The target is a SirA family protein from Shewanella. Its binding site is mostly helical, with a hydrophobic patch bordered by charged side chains and a few loop residues.

Target sequence: MTFIDLTHYRCPLALVKLKMALKQLPSGDVLRVQLKDSGSRQDVPRFLEKANWQYVEIQNDAEILVLSITRGD

The binder is an antibody Fv, numbered sequentially along each chain. Its residues are marked heavy or light, and all others belong to the target.

Starting design: VH: QVQLVQSGAEVKKPGASVKVSCKASGYTFTDYWIHWVRQAPGQGLEWMGYIKPDNGDTKYHQNFKDRVTMTRDTSISTAYMELSRLRSDDTAVYYCARERDENSEDSPLYYWGQGTTVTVSS VL: DIVMSQSPSSLSASVGDRVTITCKSSQSIDFDGQDVNLLAWYQQKPGKSPKLLIYFALFTASGVPDRFSGSGSGTDFTLTISSLQPEDFATYYCQQSYSGYTFGQGTKLEIK

The predicted pose of the binder on its target:
Amino acid sequence: MTFIDLTHYRCPLALVKLKMALKQLPSGDVLRVQLKDSGSRQDVPRFLEKANWQYVEIQNDAEILVLSITRGD
Amino acid sequence: QVQLVQSGAEVKKPGASVKVSCKASGYTFTDYWIHWVRQAPGQGLEWMGYIKPDNGDTKYHQNFKDRVTMTRDTSISTAYMELSRLRSDDTAVYYCARERDENSEDSPLYYWGQGTTVTVSS
Amino acid sequence: DIVMSQSPSSLSASVGDRVTITCKSSQSIDFDGQDVNLLAWYQQKPGKSPKLLIYFALFTASGVPDRFSGSGSGTDFTLTISSLQPEDFATYYCQQSYSGYTFGQGTKLEIK
Repeated sequence: MTFIDLTHYRCPLALVKLKMALKQLPSGDVLRVQLKDSGSRQDVPRFLEKANWQYVEIQNDAEILVLSITRGD
Repeated sequence: QVQLVQSGAEVKKPGASVKVSCKASGYTFTDYWIHWVRQAPGQGLEWMGYIKPDNGDTKYHQNFKDRVTMTRDTSISTAYMELSRLRSDDTAVYYCARERDENSEDSPLYYWGQGTTVTVSS
Repeated sequence: DIVMSQSPSSLSASVGDRVTITCKSSQSIDFDGQDVNLLAWYQQKPGKSPKLLIYFALFTASGVPDRFSGSGSGTDFTLTISSLQPEDFATYYCQQSYSGYTFGQGTKLEIK
């Protein structure tokens, strides 16, 4: 499991950092990402769905969004 | 609800100044930048600049740098755009707009005021 | 300034048509080369404020019908309306936010 904390980034940089981490993620591995900025919390799930990445919400409250993203290749 | 409500229409003579207000509600005024965009009759959208409400810092497009002043009053959540030495080709609808993302230079303009018509005629 | 060139300047189409509008930037607007393009599309109806349709070239804004889609990267971008509706009469603007803010000149969409 790889962990990335993006809570101190805003769009578009948070999305850029996520995409870089996903490119490096080995097949079958899990990336856990933390997000705080409202734009990033909106954009990251939309990117994942559009790019057909599988993910689950681990935590989603007013302070933080935590996603677990699986590379299925 | 995020809302930007602008001041009413203005008619001005060449050489005068105009000051348009934009009152924000439904969010923390100091967390988001306010942009000003104008549109002459039958023309496209023209970006004029922005103000950072938290500290008053501005960035102006070069075409307006000599004539535009953007200010704000954080106590009433209101941004202002003043354009001086008006000429007939400044006749336009002037919009205020808020960025989607907090304190980001690269954010799209998601919330728009209703527009303020400024007519400059002799 | 980054110049944004739209094509066509105007078009006429019928309800149900697929419509495409293109926008070309004078330089790449791809943030850090990661295919995050700082391009927005706006719809403006007569007498109304612009409405954000698409941001980051690809994402539809909240409340925008799924017949609107964006595509492209680098310097070449497209707005597509898959099945034109009567309420889609408007002028459409692209806009970059990579360096300052620049709008395209607009594309007026009229129904035949």

All structures and binding effects here are computed, not measured. Each mutant is built on the running best, initially the starting design.

Light Val36, in CDR-L1, rests against target Leu15 and Val16. How does the light p.Val36Tyr mutant bind compared with the running best? It is predicted to bind far more weakly. No reliable complex emerges, so its contacts are unknown, but a large aromatic ring probably cannot fit where valine sits.

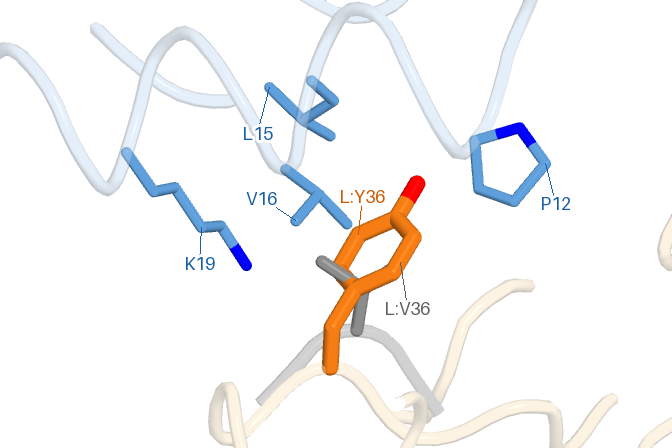
Light p.Val36Tyr is shown with the old side chain gray, the new one orange, and target Pro12, Leu15, Val16 and Lys19 blue. These views use one predicted model apiece and draw its polar contacts as dashes; the text follows the consensus of the predictions, so the two can differ.

Heavy Glu102, in CDR-H3, makes a salt bridge and a backbone hydrogen bond with target Arg10, but lies near the like-charged Asp37. If we swap in heavy p.Glu102Met, does the binder hold on any differently? Not really; predicted binding is about the same, and the running best stands. The backbone bond survives, and losing the attraction to Arg10 may be offset by losing the repulsion from Asp37.

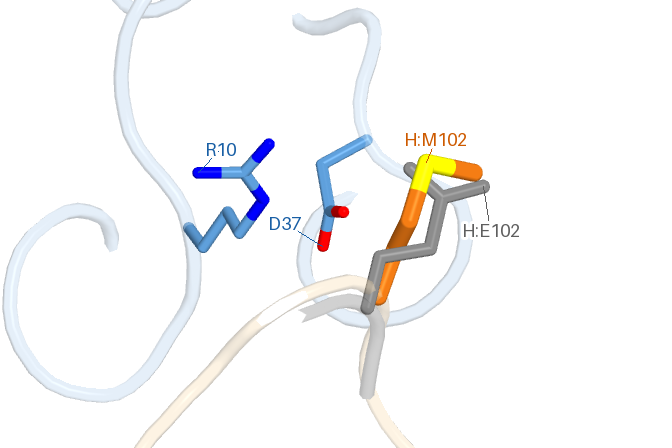
Heavy p.Glu102Met is shown with target Arg10 and Asp37.

Light Gln34, in CDR-L1, touches target Val16 and Met20, hydrogen bonds to Lys23, and bonds through its backbone to Lys19. Does light p.Gln34Asn improve binding, or is it a liability? Neither; it is predicted to be roughly neutral and is not kept. The shorter amide retains Val16 and Lys19 but loses Met20 and Lys23, while heavy Ser104 loses its hydrogen bond to the target Cys11 backbone. Those contacts seem to contribute little here.

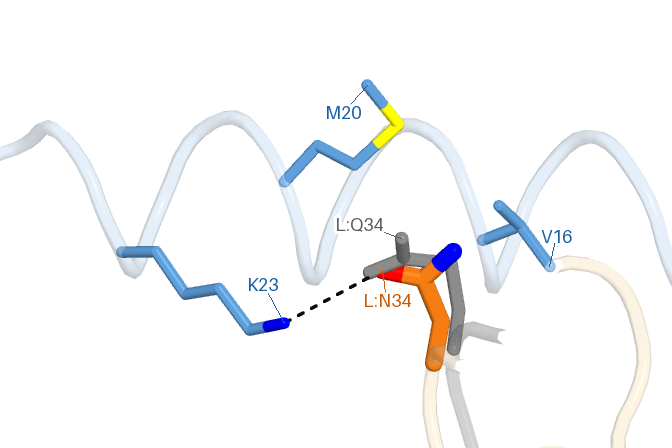
Light p.Gln34Asn is shown with target Val16, Met20 and Lys23.

In CDR-L1, light Phe31 lies against target Pro12, Leu13 and Val16, while light Asp32 only grazes Val16. How does a mutant with light p.Phe31Leu and light p.Asp32Met compare with the running best? It is predicted to bind more tightly, and both mutations carry forward. The leucine keeps Pro12 and Val16 but gives up Leu13, and the methionine reaches Val16 and Met20. Replacing a carboxylate with a nonpolar chain plausibly suits this hydrophobic surface, though neither mutation can be credited alone.

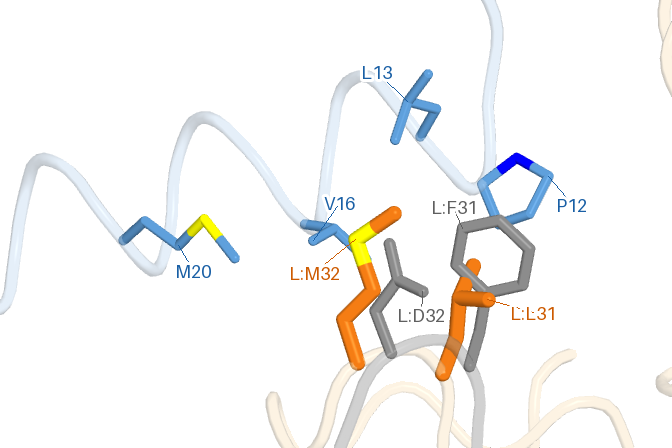
Light p.Phe31Leu and p.Asp32Met are shown with target Pro12, Leu13, Val16 and Met20.

The backbone of light Asp35, in CDR-L1, hydrogen bonds to target Lys19. If we swap in light p.Asp35Leu, does the binder's hold change? Yes, its predicted hold is far weaker, and it cannot be placed on the target with confidence. A backbone bond alone does not explain this. The aspartate may support the loop's shape or complement the nearby lysine's charge in a way leucine cannot.

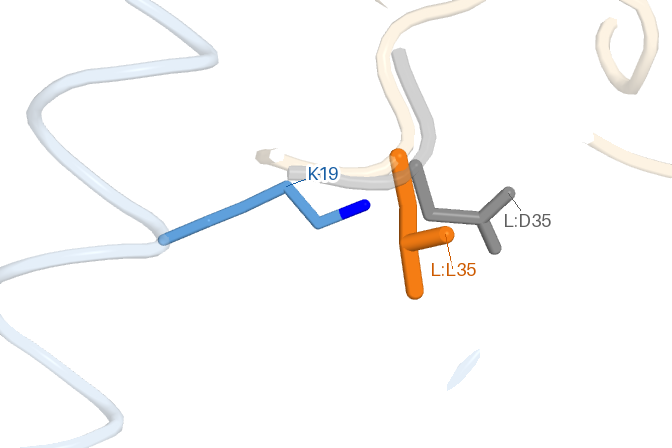
Light p.Asp35Leu is shown with target Lys19.

Light Val36 contacts target Leu15 and Val16, and light Phe56, in CDR-L2, covers Cys11 and Pro12. Do light p.Val36Pro and light p.Phe56Ile together improve binding, or are they a liability? They are predicted to be a severe liability, leaving no trustworthy bound structure. Proline may distort CDR-L1, and branched isoleucine may fit poorly in place of a flat ring, but their effects cannot be separated.

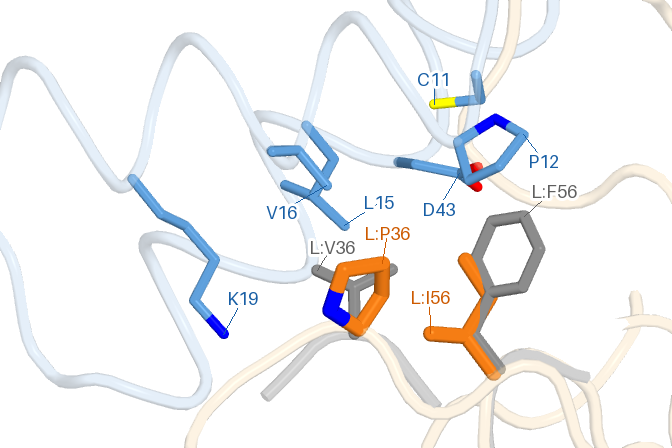
Light p.Val36Pro and p.Phe56Ile are overlaid on the earlier design's pose, with target Cys11, Pro12, Leu15 and Val16.

Heavy Glu102 bonds through its backbone to target Arg10 and sits near Asp37, while light Phe56 meets Cys11 and Pro12. How does a mutant with heavy p.Glu102Ala and light p.Phe56Trp bind? It is predicted to bind more weakly than the running best. The alanine scarcely reaches Arg10, and the tryptophan adds Leu15 and Asp43. Elsewhere, light Met32 loses Met20, light Phe59 loses Lys50, and heavy Asp101 is no longer close to Asp37. The larger ring may displace its neighbours, although either mutation could be responsible.

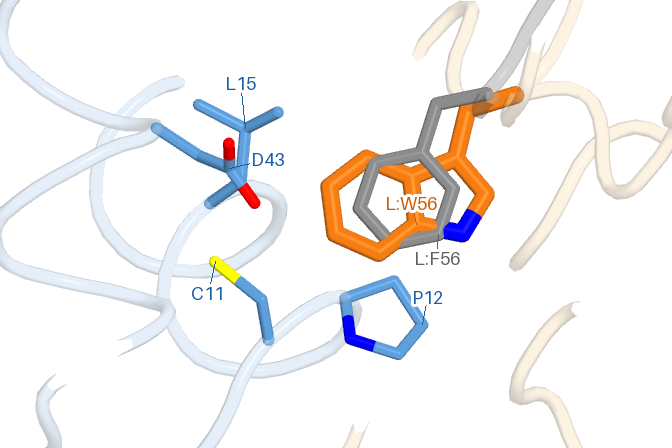
Light p.Phe56Trp is shown with target Cys11, Pro12, Leu15 and Asp43.

Light Asp35 meets target Lys19 through a backbone hydrogen bond. With light p.Asp35Ser, does the binder hold on any differently? Yes, its modelled hold weakens. Serine preserves the bond, though light Met32 loses Met20. Since both serine and leucine fall short, aspartate's charge or its influence on the loop probably matters, with a small polar substitute doing less harm.

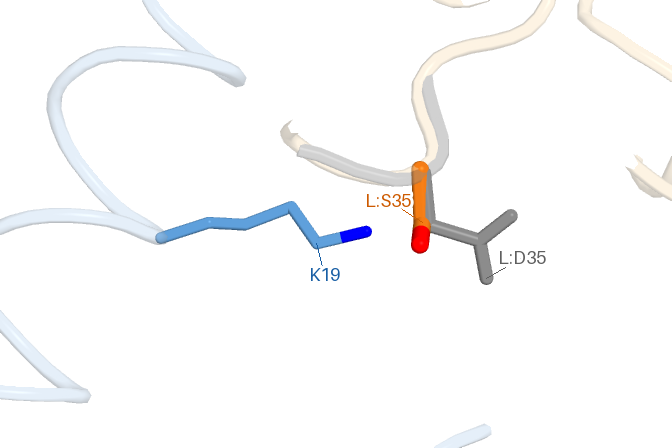
Light p.Asp35Ser is shown with target Lys19.

Light Phe56 sits against target Cys11 and Pro12. Does light p.Phe56Trp alone improve binding, or is it a liability? It is a predicted liability. Tryptophan keeps both contacts and adds Asp43, but the same shifts recur at light Met32, light Phe59 and heavy Asp101. This mutation is therefore enough to produce them, probably because its bulk changes how the binder seats.

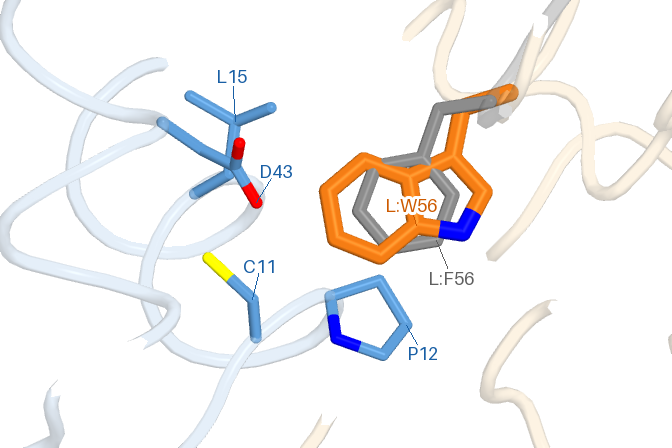
Light p.Phe56Trp is shown beside target Cys11, Pro12, Leu15 and Asp43.

Light Gln34 touches target Val16 and Met20 and bonds to Lys19 and Lys23. How does the light p.Gln34His mutant compare with the running best? Its computed binding is weaker. Histidine keeps all but the Lys23 bond, and light Met32 loses Met20. Asparagine also drops the Lys23 bond, at no clear cost, so a likelier cause is the rigid ring fitting awkwardly beside light Met32.

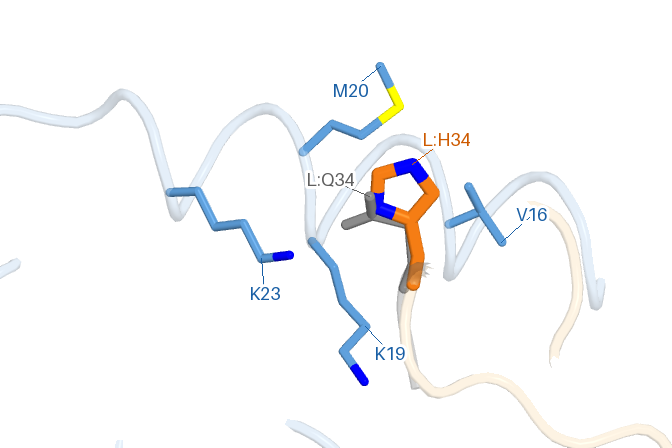
Light p.Gln34His is shown with target Val16, Lys19, Met20 and Lys23.

Light Leu58, in CDR-L2, only brushes target Lys50 in the running best. If we swap in light p.Leu58Asp, does the hold change? Yes, the binder is predicted to hold on better, and this mutant becomes the running best. The aspartate's backbone hydrogen bonds to Lys50, and light Val36 gains contact with Lys19. A negative charge plausibly suits this basic edge of the site, although no salt bridge appears.

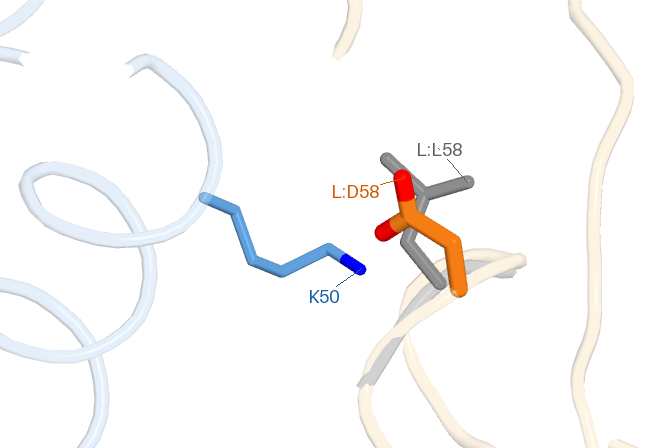
Light p.Leu58Asp is shown with target Lys50.

Light Leu38, in CDR-L1, leans on target Pro12. Does light p.Leu38Val help binding or hinder it? Neither; the prediction is about level, and leucine stays. The shorter valine hardly reaches Pro12, suggesting that close contact from this position is dispensable.

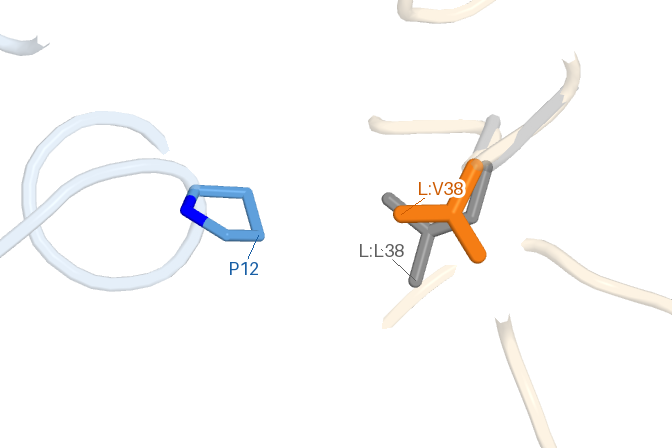
Light p.Leu38Val is shown with target Pro12.

Heavy Arg100, in CDR-H3, forms a salt bridge with target Asp43, and light Met32 lies against Val16 and Met20. How does a mutant with heavy p.Arg100Leu and light p.Met32Gly bind? It is predicted to bind far more weakly than the running best, with no dependable placement. Leucine cannot form the salt bridge and glycine has no side chain to bury, so either loss, or both, could explain the result.

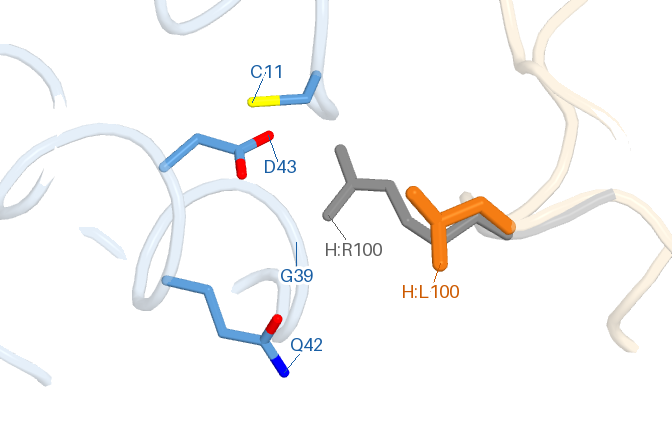
Heavy p.Arg100Leu is overlaid on the earlier design's pose, with target Cys11, Gly39, Gln42 and Asp43.

Heavy Arg100 pairs with target Asp43, and light Asp58 bonds through its backbone to Lys50. If we swap in heavy p.Arg100Ser and light p.Asp58Gln, does the binder hold on differently? Yes, its predicted hold is far poorer, and the bound arrangement is uncertain. Both mutants lacking the arginine fare badly, which points to its salt bridge, though neither isolates it.

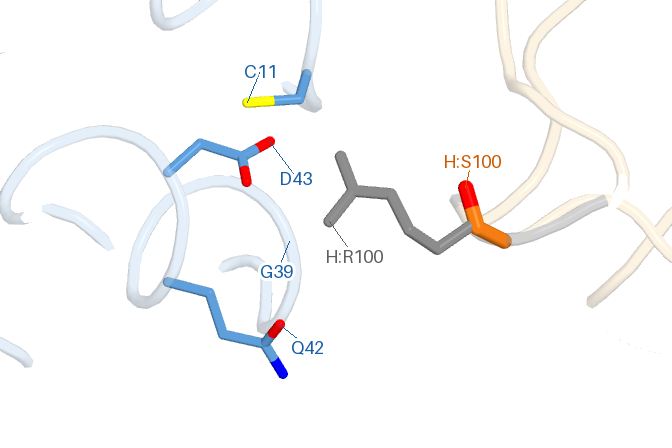
Heavy p.Arg100Ser is overlaid on the earlier design's pose, with target Cys11, Gly39, Gln42 and Asp43.

Heavy Glu102 now rests against target Arg10, with a salt bridge and a backbone hydrogen bond, and remains near Asp37. Does heavy p.Glu102Asp improve binding, or is it a liability? Neither; it is computed to be about neutral and is not kept. The shorter acid retains both bonds and still neighbours Asp37, but the packing against Arg10 goes, as does heavy Asp101's closeness to Asp37. As with methionine, side chain identity seems to matter little here.

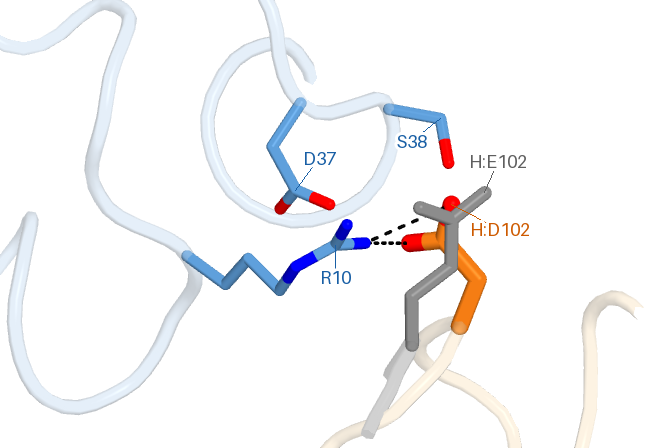
Heavy p.Glu102Asp is shown with target Arg10, Asp37 and Ser38.

Heavy Asp101, in CDR-H3, lies near the like charges of target Asp37 and Asp43. How does the heavy p.Asp101Leu mutant compare with the running best? It is predicted to bind more tightly and is kept. Leucine settles against Cys11 and Gly39, probably both relieving repulsion and burying nonpolar surface.

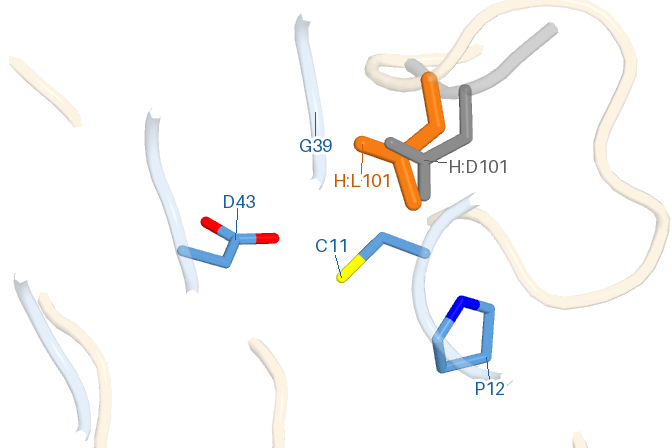
Heavy p.Asp101Leu is shown with target Cys11, Pro12, Gly39 and Asp43.

The overall best design combines light p.Phe31Leu, p.Asp32Met and p.Leu58Asp with heavy p.Asp101Leu. It is predicted to bind far better than the start, with moderate confidence in the modelled interface.

Final design: VH: QVQLVQSGAEVKKPGASVKVSCKASGYTFTDYWIHWVRQAPGQGLEWMGYIKPDNGDTKYHQNFKDRVTMTRDTSISTAYMELSRLRSDDTAVYYCARERLENSEDSPLYYWGQGTTVTVSS VL: DIVMSQSPSSLSASVGDRVTITCKSSQSIDLMGQDVNLLAWYQQKPGKSPKLLIYFADFTASGVPDRFSGSGSGTDFTLTISSLQPEDFATYYCQQSYSGYTFGQGTKLEIK

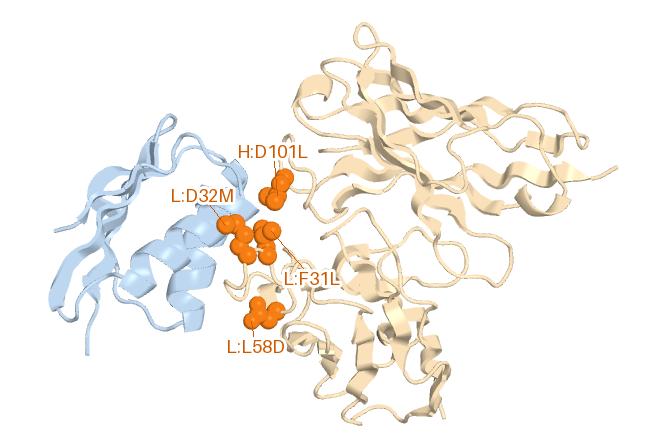
The whole final complex is shown with the target pale blue, the binder pale orange, and side chains that differ from the start as orange spheres.

Against this target, the predictions favor nonpolar side chains of fitting size over the patch formed by Cys11, Pro12, Leu15 and Val16. Light Leu31 and Met32, favored as a pair, cover it alongside compact light Val36, aromatic light Phe56 and heavy Leu101. Around the patch, they favor complementary polar groups: light Asp35 near Lys19, light Asp58 near Lys50, an amide at light 34 and, on evidence from double mutants only, heavy Arg100 opposite Asp43. Light Tyr55, Phe59 and Thr60 also engage the helical stretch from Asp43 to Lys50, but their preferences are untested. Heavy 102 tolerates methionine or aspartate, and light 38 tolerates valine.

The predictions disfavor aspartate at heavy 101 beside the target's acids, leucine or serine at light 35, and bulkier rings in place of residues that already fit: histidine at light 34, tyrosine at light 36 and tryptophan at light 56. Overall, they reward matching local shape and charge more than simply touching more of the target.